The target is a Ricin B lectin domain-containing protein from Streptomyces, and the sequence used here may be one domain of a longer protein. Ricin B-type lectin domains are best known for binding sugars.

Target sequence: MRSALKKWGRALAVVTVTMSATAVVPGGSAAASNGVQIRTFADKCFDVQGQTTADDAHIVQYRCDSLANQRFRIVSLDHGEFEIRTFANKCLDVQGQSTADDTRIVQYTCSGLFNQRFRIVDIGRDAVEIRTFADKCFDVKGQSAADEVRIVQYRCDGLFNQRFTIL

The site combines greasy and charged surface. Strands supply Val36, Ile74, Phe82, Ile120, Val128 and Ile166, along with Arg73, Ser76, Asn89 and Asp122. Nearby loops add Ser33, Asn34, Gly35, Phe87 and Asp126. A binder therefore meets oily patches, one prominent positive charge and a pair of acids.

The binder is a 72-residue miniprotein.

Starting design: DDSDSQKVSLVKLTDKDGNTASVLIIKNLDTGELVISALNAVPVEVEYEYEGLTVKIKVDDKGTVEFEVEAN

Folding the sequences together gives this model.
Amino acid sequence: MRSALKKWGRALAVVTVTMSATAVVPGGSAAASNGVQIRTFADKCFDVQGQTTADDAHIVQYRCDSLANQRFRIVSLDHGEFEIRTFANKCLDVQGQSTADDTRIVQYTCSGLFNQRFRIVDIGRDAVEIRTFADKCFDVKGQSAADEVRIVQYRCDGLFNQRFTIL
Amino acid sequence: DDSDSQKVSLVKLTDKDGNTASVLIIKNLDTGELVISALNAVPVEVEYEYEGLTVKIKVDDKGTVEFEVEAN
């Protein structure tokens, strides 16, 4: 191990006023991955239903496969918020900017608006809640383990169908 | 670019006093760029081993993150 003191002794402090900081690090070659999986309690994956690129396509849970419509990109925004982008380079979206329980989460053209901005909350055991602008949670509707079950926003209740893993 | 590959890690940073901040470490796999984002505003300053590199990470009471990467 060569001395980290040489780097620390010459390192410049990187000061940022955001909840994010950026640096470029030396990396080994990584196998290309077109994004991450978001897994549900049923060990299924978020999935853009029908593999469509269209606006208002539903986000559902579906058995995990390696297809692009189950890959998402997490984009850090100001103020500790995130966009979640789909394979179509669109955004997860609380449909209609609704605050109601059971509102569908859809893919939609990225707008930068509040219904496409989410908070990610660490709840332990490598799991997160994903919270909406309405202070509600992403939720696998009905606590169902089946394929094609909608992801909705719902009052945060701490139950297992509101817990997700980012892989 | 919007289509860049990512690796995302959820990391708990615990200092010597037991204070714990949660961060996402987001690596662009094409460029090697790291973004570290705090999920809560708990002040900590720790060293964290990330992919064989020592990363000194500081989160302040507003959730602002600073970090430095040590070369090995």

In the starting model, the binder's first strand runs Gln6, Val8, Leu10 and Lys12 along the site. Ser22, Leu24 and Ile26 on the second strand sit beside them, with Ser37 and Leu39 close by. Another face of the binder touches the target's early residues, roughly Trp8 to Val25.

Everything reported below, shapes and effects alike, is computed: the structures are predictions, and the scores are taken at their modelled interfaces. Each trial is compared with the baseline, the best design so far.

## Trial 1: positions 5 and 67

The edits are serine 5 to aspartate and phenylalanine 67 to tyrosine. Ser5, in the loop before the first strand, packs against the target's Ser33 and hydrogen-bonds to its backbone. Phe67, on the last strand, lies against the target's Ala21, Thr22 and Ala23.

Computed binding goes up, and both edits join the baseline. Asp5 now rests on the target's Asn34, while Tyr67 meets Val14 instead of its old partners. The pose shifts, and binder residues Gly32 and Leu34 lose their contacts with the target's Ala23 and Val25. With more contacts lost than gained, the list does not explain the improvement, and the two edits cannot be separated.

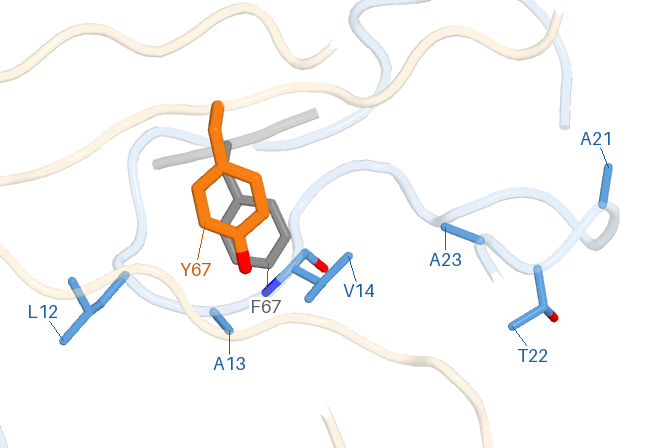
Phenylalanine 67 to tyrosine, with the old side chain in gray, the new one in orange and target residues including Val14, Ala21, Thr22 and Ala23 in blue. Each close-up shows one of several predicted models, with close polar atoms joined by dashes; the text follows the consensus of the predictions, so the two can differ.

## Trial 2: positions 6, 8 and 24

Three edits come together: glutamine 6 to arginine, valine 8 to methionine and leucine 24 to valine. Gln6 packs on the target's Arg73 and its side chain hydrogen-bonds to the backbone of Ile74. Val8 sits against Val36, Ile74 and Ile166 of the target, and Leu24 covers its Phe82.

The combination is predicted to be very damaging, so the baseline stands. The model no longer settles on a dependable placement, which leaves no new contacts to read. One likely contributor is charge, since Arg6 would bring a second positive group close to the target's Arg73. The other two edits may share the blame.

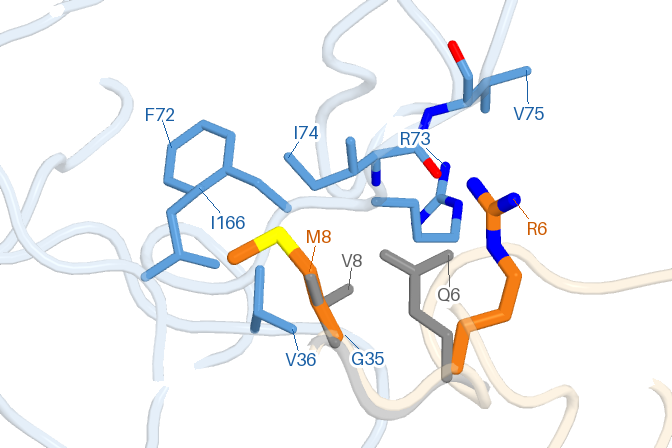
Glutamine 6 to arginine and valine 8 to methionine, laid onto the earlier design's pose, near the target's Val36, Arg73, Ile74 and Ile166.

## Trial 3: positions 2 and 37

Here aspartate 2 becomes asparagine and serine 37 becomes alanine. Asp2, in the opening loop, has no lasting contact with the target. Ser37, on the third strand, hydrogen-bonds to the target's Ser76 and packs on its Phe82.

The pair is predicted to be tolerated, scoring about level with the baseline, which is kept. Asn2 picks up a hydrogen bond to the target's Asn34. Ala37 still packs on Phe82 but has no hydroxyl with which to hold Ser76. One polar contact gained may roughly offset the one lost, though the pose also shifts a little.

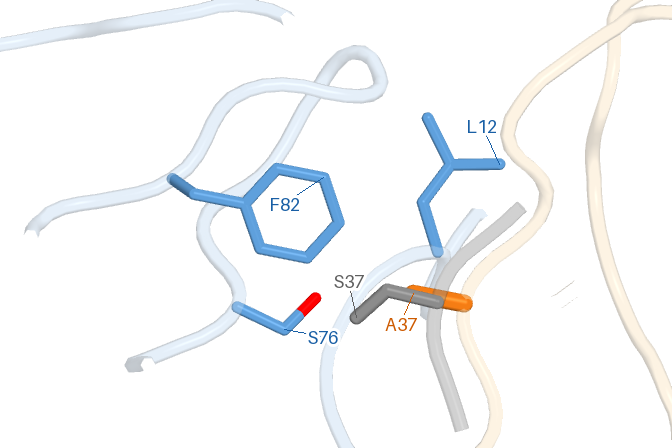
Serine 37 to alanine, beside the target's Ser76 and Phe82.

## Trial 4: positions 22, 33 and 34

The edits are serine 22 to alanine, glutamate 33 to leucine and leucine 34 to isoleucine. Ser22, on the second strand, hydrogen-bonds to the target's Asp122 and packs on it. Glu33 and Leu34, on the third strand, make no steady contact with the target.

This version is inferior by the score, and the baseline does not change. Ala22 still packs on Asp122, but the hydrogen bond is gone, as it must be without a hydroxyl. That loss probably matters, although it is not isolated. Leu33 and Ile34 only graze the target's Thr22 and Val25. Elsewhere, the binder's Lys12 gains packing on Asp122, Leu10 loses its own there, and Asp5 comes away from Asn34.

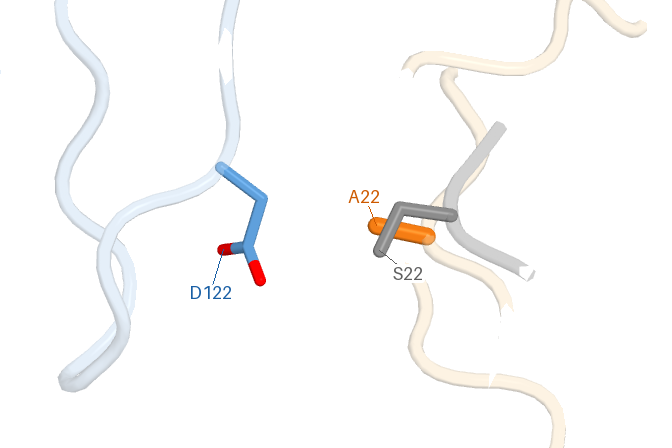
Serine 22 to alanine, beside the target's Asp122.

## Trial 5: positions 1 and 27

Aspartate 1 is changed to tryptophan, and lysine 27 to leucine. Asp1, at the very start of the chain, makes slight contact with the target's Asn34. Lys27, on the second strand, is just as marginal against Val25.

Computed binding goes down, and the baseline is retained. Trp1 finds no stable partner on the target. Leu27 does pack on Val25, and after a shift in pose the binder's Leu24 and Tyr67 add contacts with the target's Ile120 and Val15. Since the contacts on paper increase, they do not account for the drop.

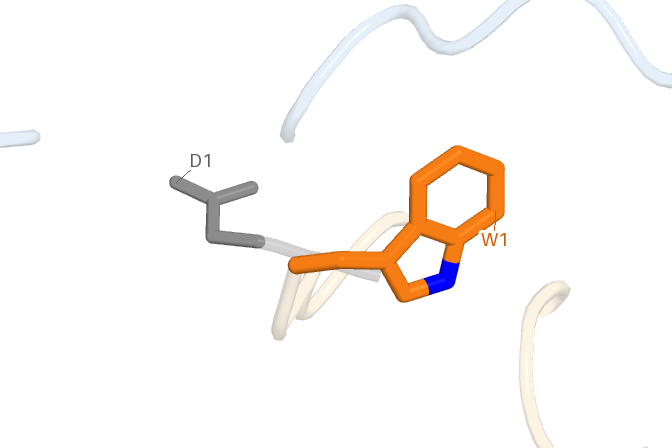
Aspartate 1 to tryptophan, with the old binder laid onto the new pose; no target residue is close enough to be drawn.

## Trial 6: positions 4, 10 and 29

This trial takes aspartate 4 to glutamate, leucine 10 to phenylalanine and leucine 29 to isoleucine. Asp4 forms a salt bridge with the target's Arg73. Leu10, on the first strand, packs on Asp122 and Asp126, and Leu29, in a loop, on Ala32.

The set is predicted to be strongly harmful, so none of it is carried forward. Glu4 keeps its charge but only brushes Arg73. Phe10 and Ile29 hold the same partners as the residues they replace. However, the pose shifts, and the binder's Val8 and Ile26 lose their packing on the target's Ile74, as Val8 does on Ile166. The larger ring at position 10 may be crowding its neighbours, but the three edits are not told apart.

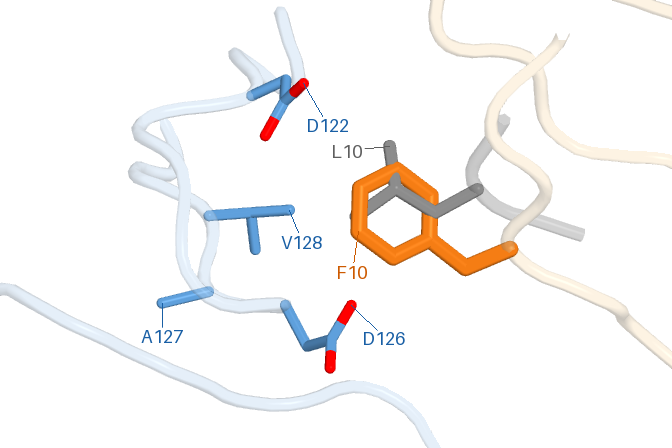
Leucine 10 to phenylalanine, near the target's Asp122, Asp126, Ala127 and Val128.

## Trial 7: positions 33 and 35

Glutamate 33 is swapped for aspartate and valine 35 for isoleucine, both on the third strand. Glu33 has no steady contact with the target, and Val35 lightly touches Ser76.

The two edits are predicted to be harmless: the score hardly moves, and the baseline is kept. Asp33 now packs on the target's Val15, while Ile35 touches Ser76 as lightly as before. Both swaps are conservative, one preserving charge and the other greasiness, which fits the quiet result.

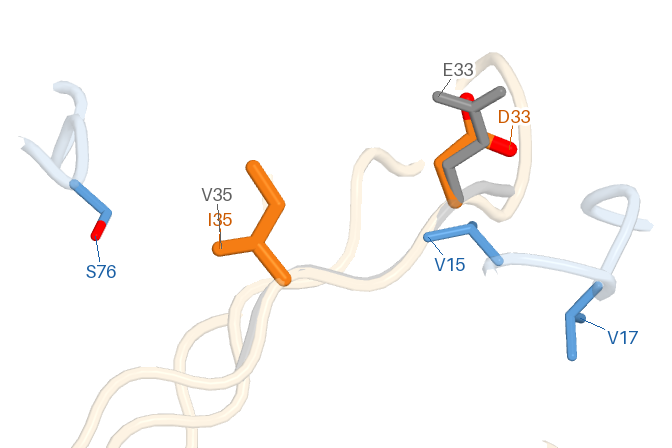
Glutamate 33 to aspartate and valine 35 to isoleucine, near the target's Val15, Val17 and Ser76.

## Trial 8: positions 10, 24 and 33

The edits are leucine 10 to asparagine, leucine 24 to valine and, again, glutamate 33 to aspartate. In the baseline, Leu10 packs on the target's Asp122 and Asp126, Leu24 on its Phe82, and Glu33 on nothing steady.

By the score this is far inferior, and the baseline stays put. The predicted placement is too uncertain to yield contacts. Because aspartate 33 was tolerated in trial 7, suspicion falls on the other two positions. Both edits trim greasy bulk from the interface, a plausible cause.

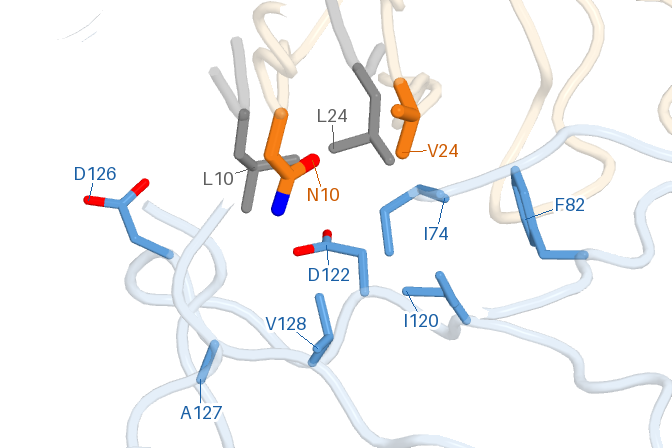
Leucine 10 to asparagine and leucine 24 to valine, near the target's Phe82, Ile120, Asp122 and Asp126.

## Trial 9: positions 6 and 65

Glutamine 6 becomes lysine and valine 65 becomes glutamine. Gln6 still packs on the target's Arg73 and hydrogen-bonds to the backbone of Ile74. Val65, on the last strand, has no steady target contact.

Computed binding falls steeply, leaving the baseline as it was. Once more the model gives no trustworthy pose. As with arginine in trial 2, lysine sets a positive charge near Arg73, and repulsion is a reasonable suspect. The change at position 65 could also contribute.

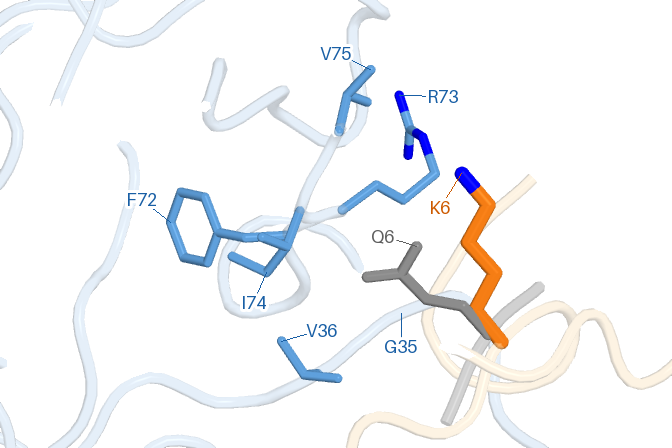
Glutamine 6 to lysine, laid onto the earlier design's pose, near the target's Gly35, Arg73 and Ile74.

## Trial 10: positions 10 and 68

Leucine 10 is again changed to phenylalanine, this time with glutamate 68 to leucine. Leu10 packs on the target's Asp122 and Asp126. Glu68, on the last strand, has only a faint contact with Trp8.

The pair is predicted to be severely damaging, and the baseline is unchanged. Phe10 keeps both aspartates. Leu68 gains a greasy cluster of the target's Leu5, Trp8 and Ala11, and the binder's Lys56 adds a hydrogen bond to the backbone of Trp8. These gains do not rescue the score. Phenylalanine's extra size at position 10 remains a possible cause, as in trial 6.

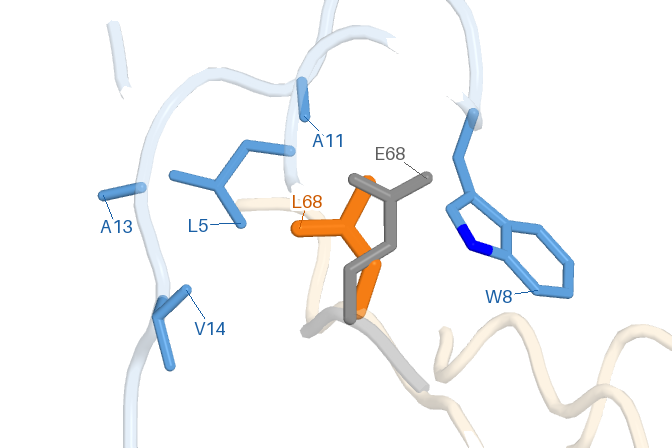
Glutamate 68 to leucine, with the old binder laid onto the new pose, near the target's Leu5, Trp8 and Ala11.

## Trial 11: positions 1 and 27

Aspartate 1 goes to tryptophan once more, now with lysine 27 to phenylalanine. As before, Asp1 slightly touches the target's Asn34 and Lys27 its Val25.

The result is inferior by the score, and the baseline remains. Neither new aromatic ring makes a steady contact with the target. Large greasy side chains without a partner offer little to an interface, which may be part of the reason.

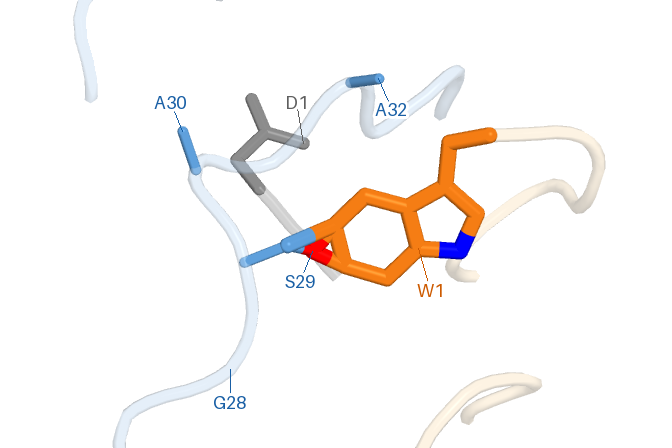
Aspartate 1 to tryptophan, with the old binder laid onto the new pose, near the target's Gly28, Ser29, Ala30 and Ala32.

## Trial 12: positions 2, 3 and 53

The edits are aspartate 2 to asparagine, serine 3 to glycine and leucine 53 to lysine. None of the three original residues, two in the opening loop and one on the fifth strand, has a steady contact with the target.

Together they are predicted to be advantageous, and all three enter the baseline. Asn2 packs on the target's Asn89, and the backbone of Gly3 hydrogen-bonds to Asn34. Lys53 still touches nothing on the target. The better-anchored loop may explain the gain, but no variant isolates it, and any help from Lys53 would have to be indirect.

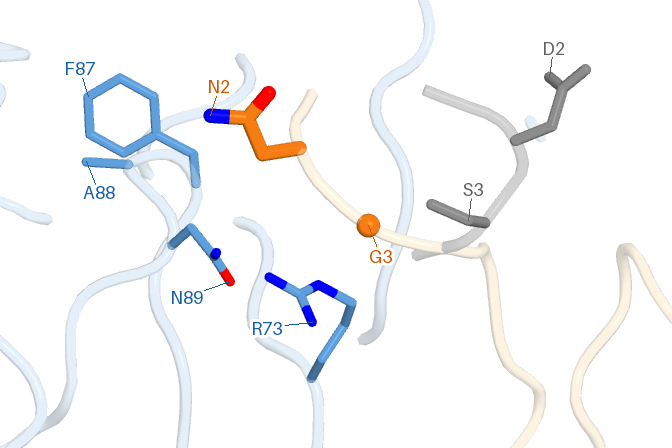
Aspartate 2 to asparagine and serine 3 to glycine, with the old binder laid onto the new pose, near the target's Arg73, Phe87 and Asn89.

## Trial 13: positions 1 and 6

Aspartate 1 becomes phenylalanine and glutamine 6 becomes asparagine. In the new baseline, Asp1 packs on the target's Asn34. Gln6 keeps its place on Arg73 and its hydrogen bond to the backbone of Ile74.

The change is predicted to be highly harmful, so the baseline holds. The binder adopts a different pose. Phe1 makes only passing contact with Arg71, while Asn6 packs on Asn34 and hydrogen-bonds to the backbone of Gly35. Asparagine is shorter than glutamine, which may be why it ends up with other partners.

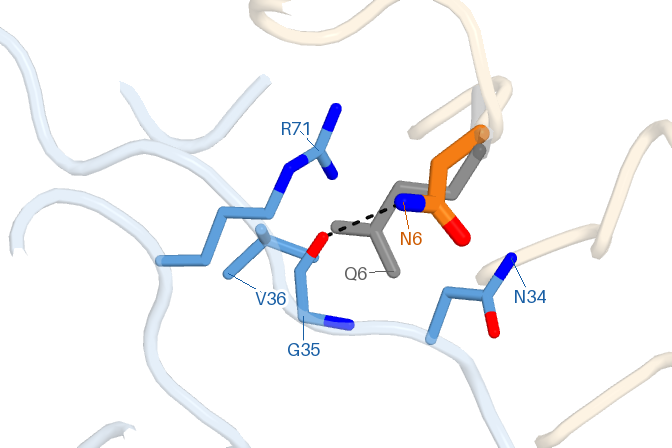
Glutamine 6 to asparagine, with the old binder laid onto the new pose, near the target's Asn34, Gly35 and Arg71.

## Trial 14: positions 24 and 29

Leucine 24 is replaced by glutamine and leucine 29 by isoleucine. Leu24 packs on the target's Phe82, while Leu29 now has no steady partner.

Computed binding drops sharply, and the baseline is kept. No reliable pose emerges. Glutamine puts a polar group where a greasy one faced an aromatic ring, the likelier source of trouble, though isoleucine 29 is not cleared.

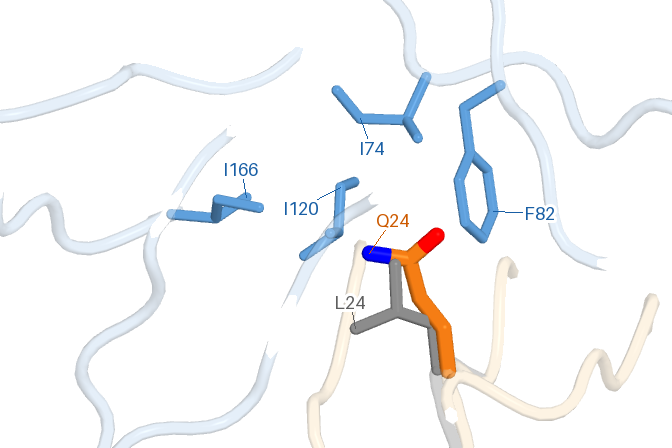
Leucine 24 to glutamine, laid onto the earlier design's pose, near the target's Ile74, Phe82, Ile120 and Ile166.

## Trial 15: positions 1, 29 and 35

The edits are aspartate 1 to serine, leucine 29 to glutamate and valine 35 to isoleucine. Asp1 packs on the target's Asn34, Leu29 has no steady contact, and Val35 grazes Ser76.

The score moves down, and the baseline survives. Ser1 loses Asn34, Glu29 finds no partner, and Ile35 touches Ser76 as Val35 did. The smaller serine may simply not reach, but position 29 could matter too.

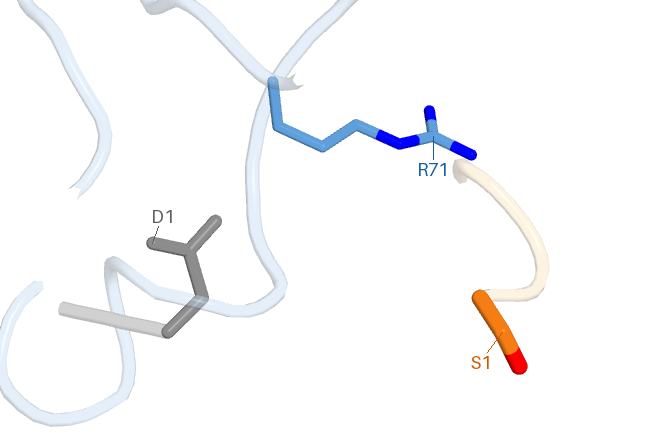
Aspartate 1 to serine, with the old binder laid onto the new pose, near the target's Arg71.

## Trial 16: positions 4, 39 and 53

Aspartate 4 and leucine 39 both become tyrosine, and lysine 53 becomes glutamine. Asp4 lightly touches the target's Asn34 and Arg73. Leu39, in a loop after the third strand, packs on Phe82 and Ile120. Lys53 has no steady contact.

This combination is predicted to be very harmful, and the baseline is not replaced. The placement is again unreliable. Tyrosine is bulkier than leucine and carries a polar hydroxyl, so it may suit the greasy spot at position 39 poorly.

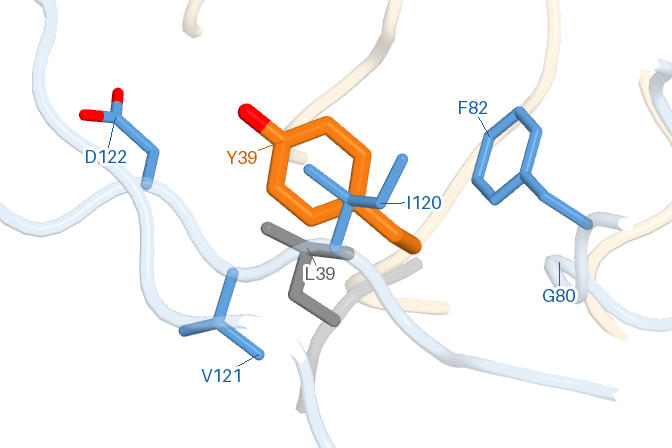
Leucine 39 to tyrosine, near the target's Gly80, Phe82, Ile120 and Asp122.

## What this target wants from a binder

The best design overall is the one from trial 12. It carries Asn2, Gly3, Asp5, Lys53 and Tyr67, and it is predicted to be far superior to the starting design.

Final design: DNGDDQKVSLVKLTDKDGNTASVLIIKNLDTGELVISALNAVPVEVEYEYEGKTVKIKVDDKGTVEYEVEAN

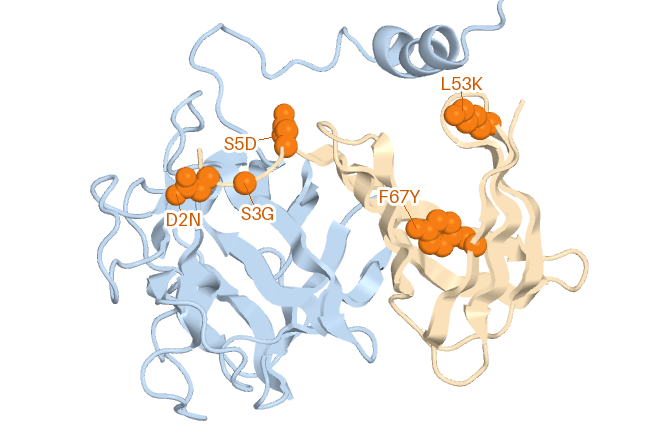
The whole final complex, with the target in pale blue, the binder in pale orange and the side chains that differ from the start as orange spheres.

The predictions favor a greasy core on the binder: Val8 and Ile26 against the target's Ile74, and Leu24 and Leu39 against its Phe82. Valine and glutamine at position 24 both appear only in sharply worse combinations. Position 10 seems to want leucine itself, since phenylalanine and asparagine also accompany large drops.

Around that core, particular polar side chains appear to matter. Gln6 is the most consistent case: arginine, lysine and asparagine all coincide with steep losses. A neutral side chain of glutamine's length looks best there, and added positive charge near the target's Arg73 looks risky. By the target's Asp122, Lys12 offers a salt bridge that no trial tests, and Ser22 a hydrogen bond whose removal accompanies a lower score. Ser37 seems more forgiving, as alanine there came with no clear change.

In the opening loop, small or polar residues near the target's Asn34 and Asn89 are favored. At position 1, tryptophan, phenylalanine and serine all come with lower scores, so aspartate is the safer choice. Conservative swaps at positions 33 and 35 look harmless. Extra contacts with the target's early residues, such as Trp8, are a poor guide, because they can increase while the score falls.

Most edits were made in groups, so these are leanings rather than rules, and whether any of the designs binds is still unknown.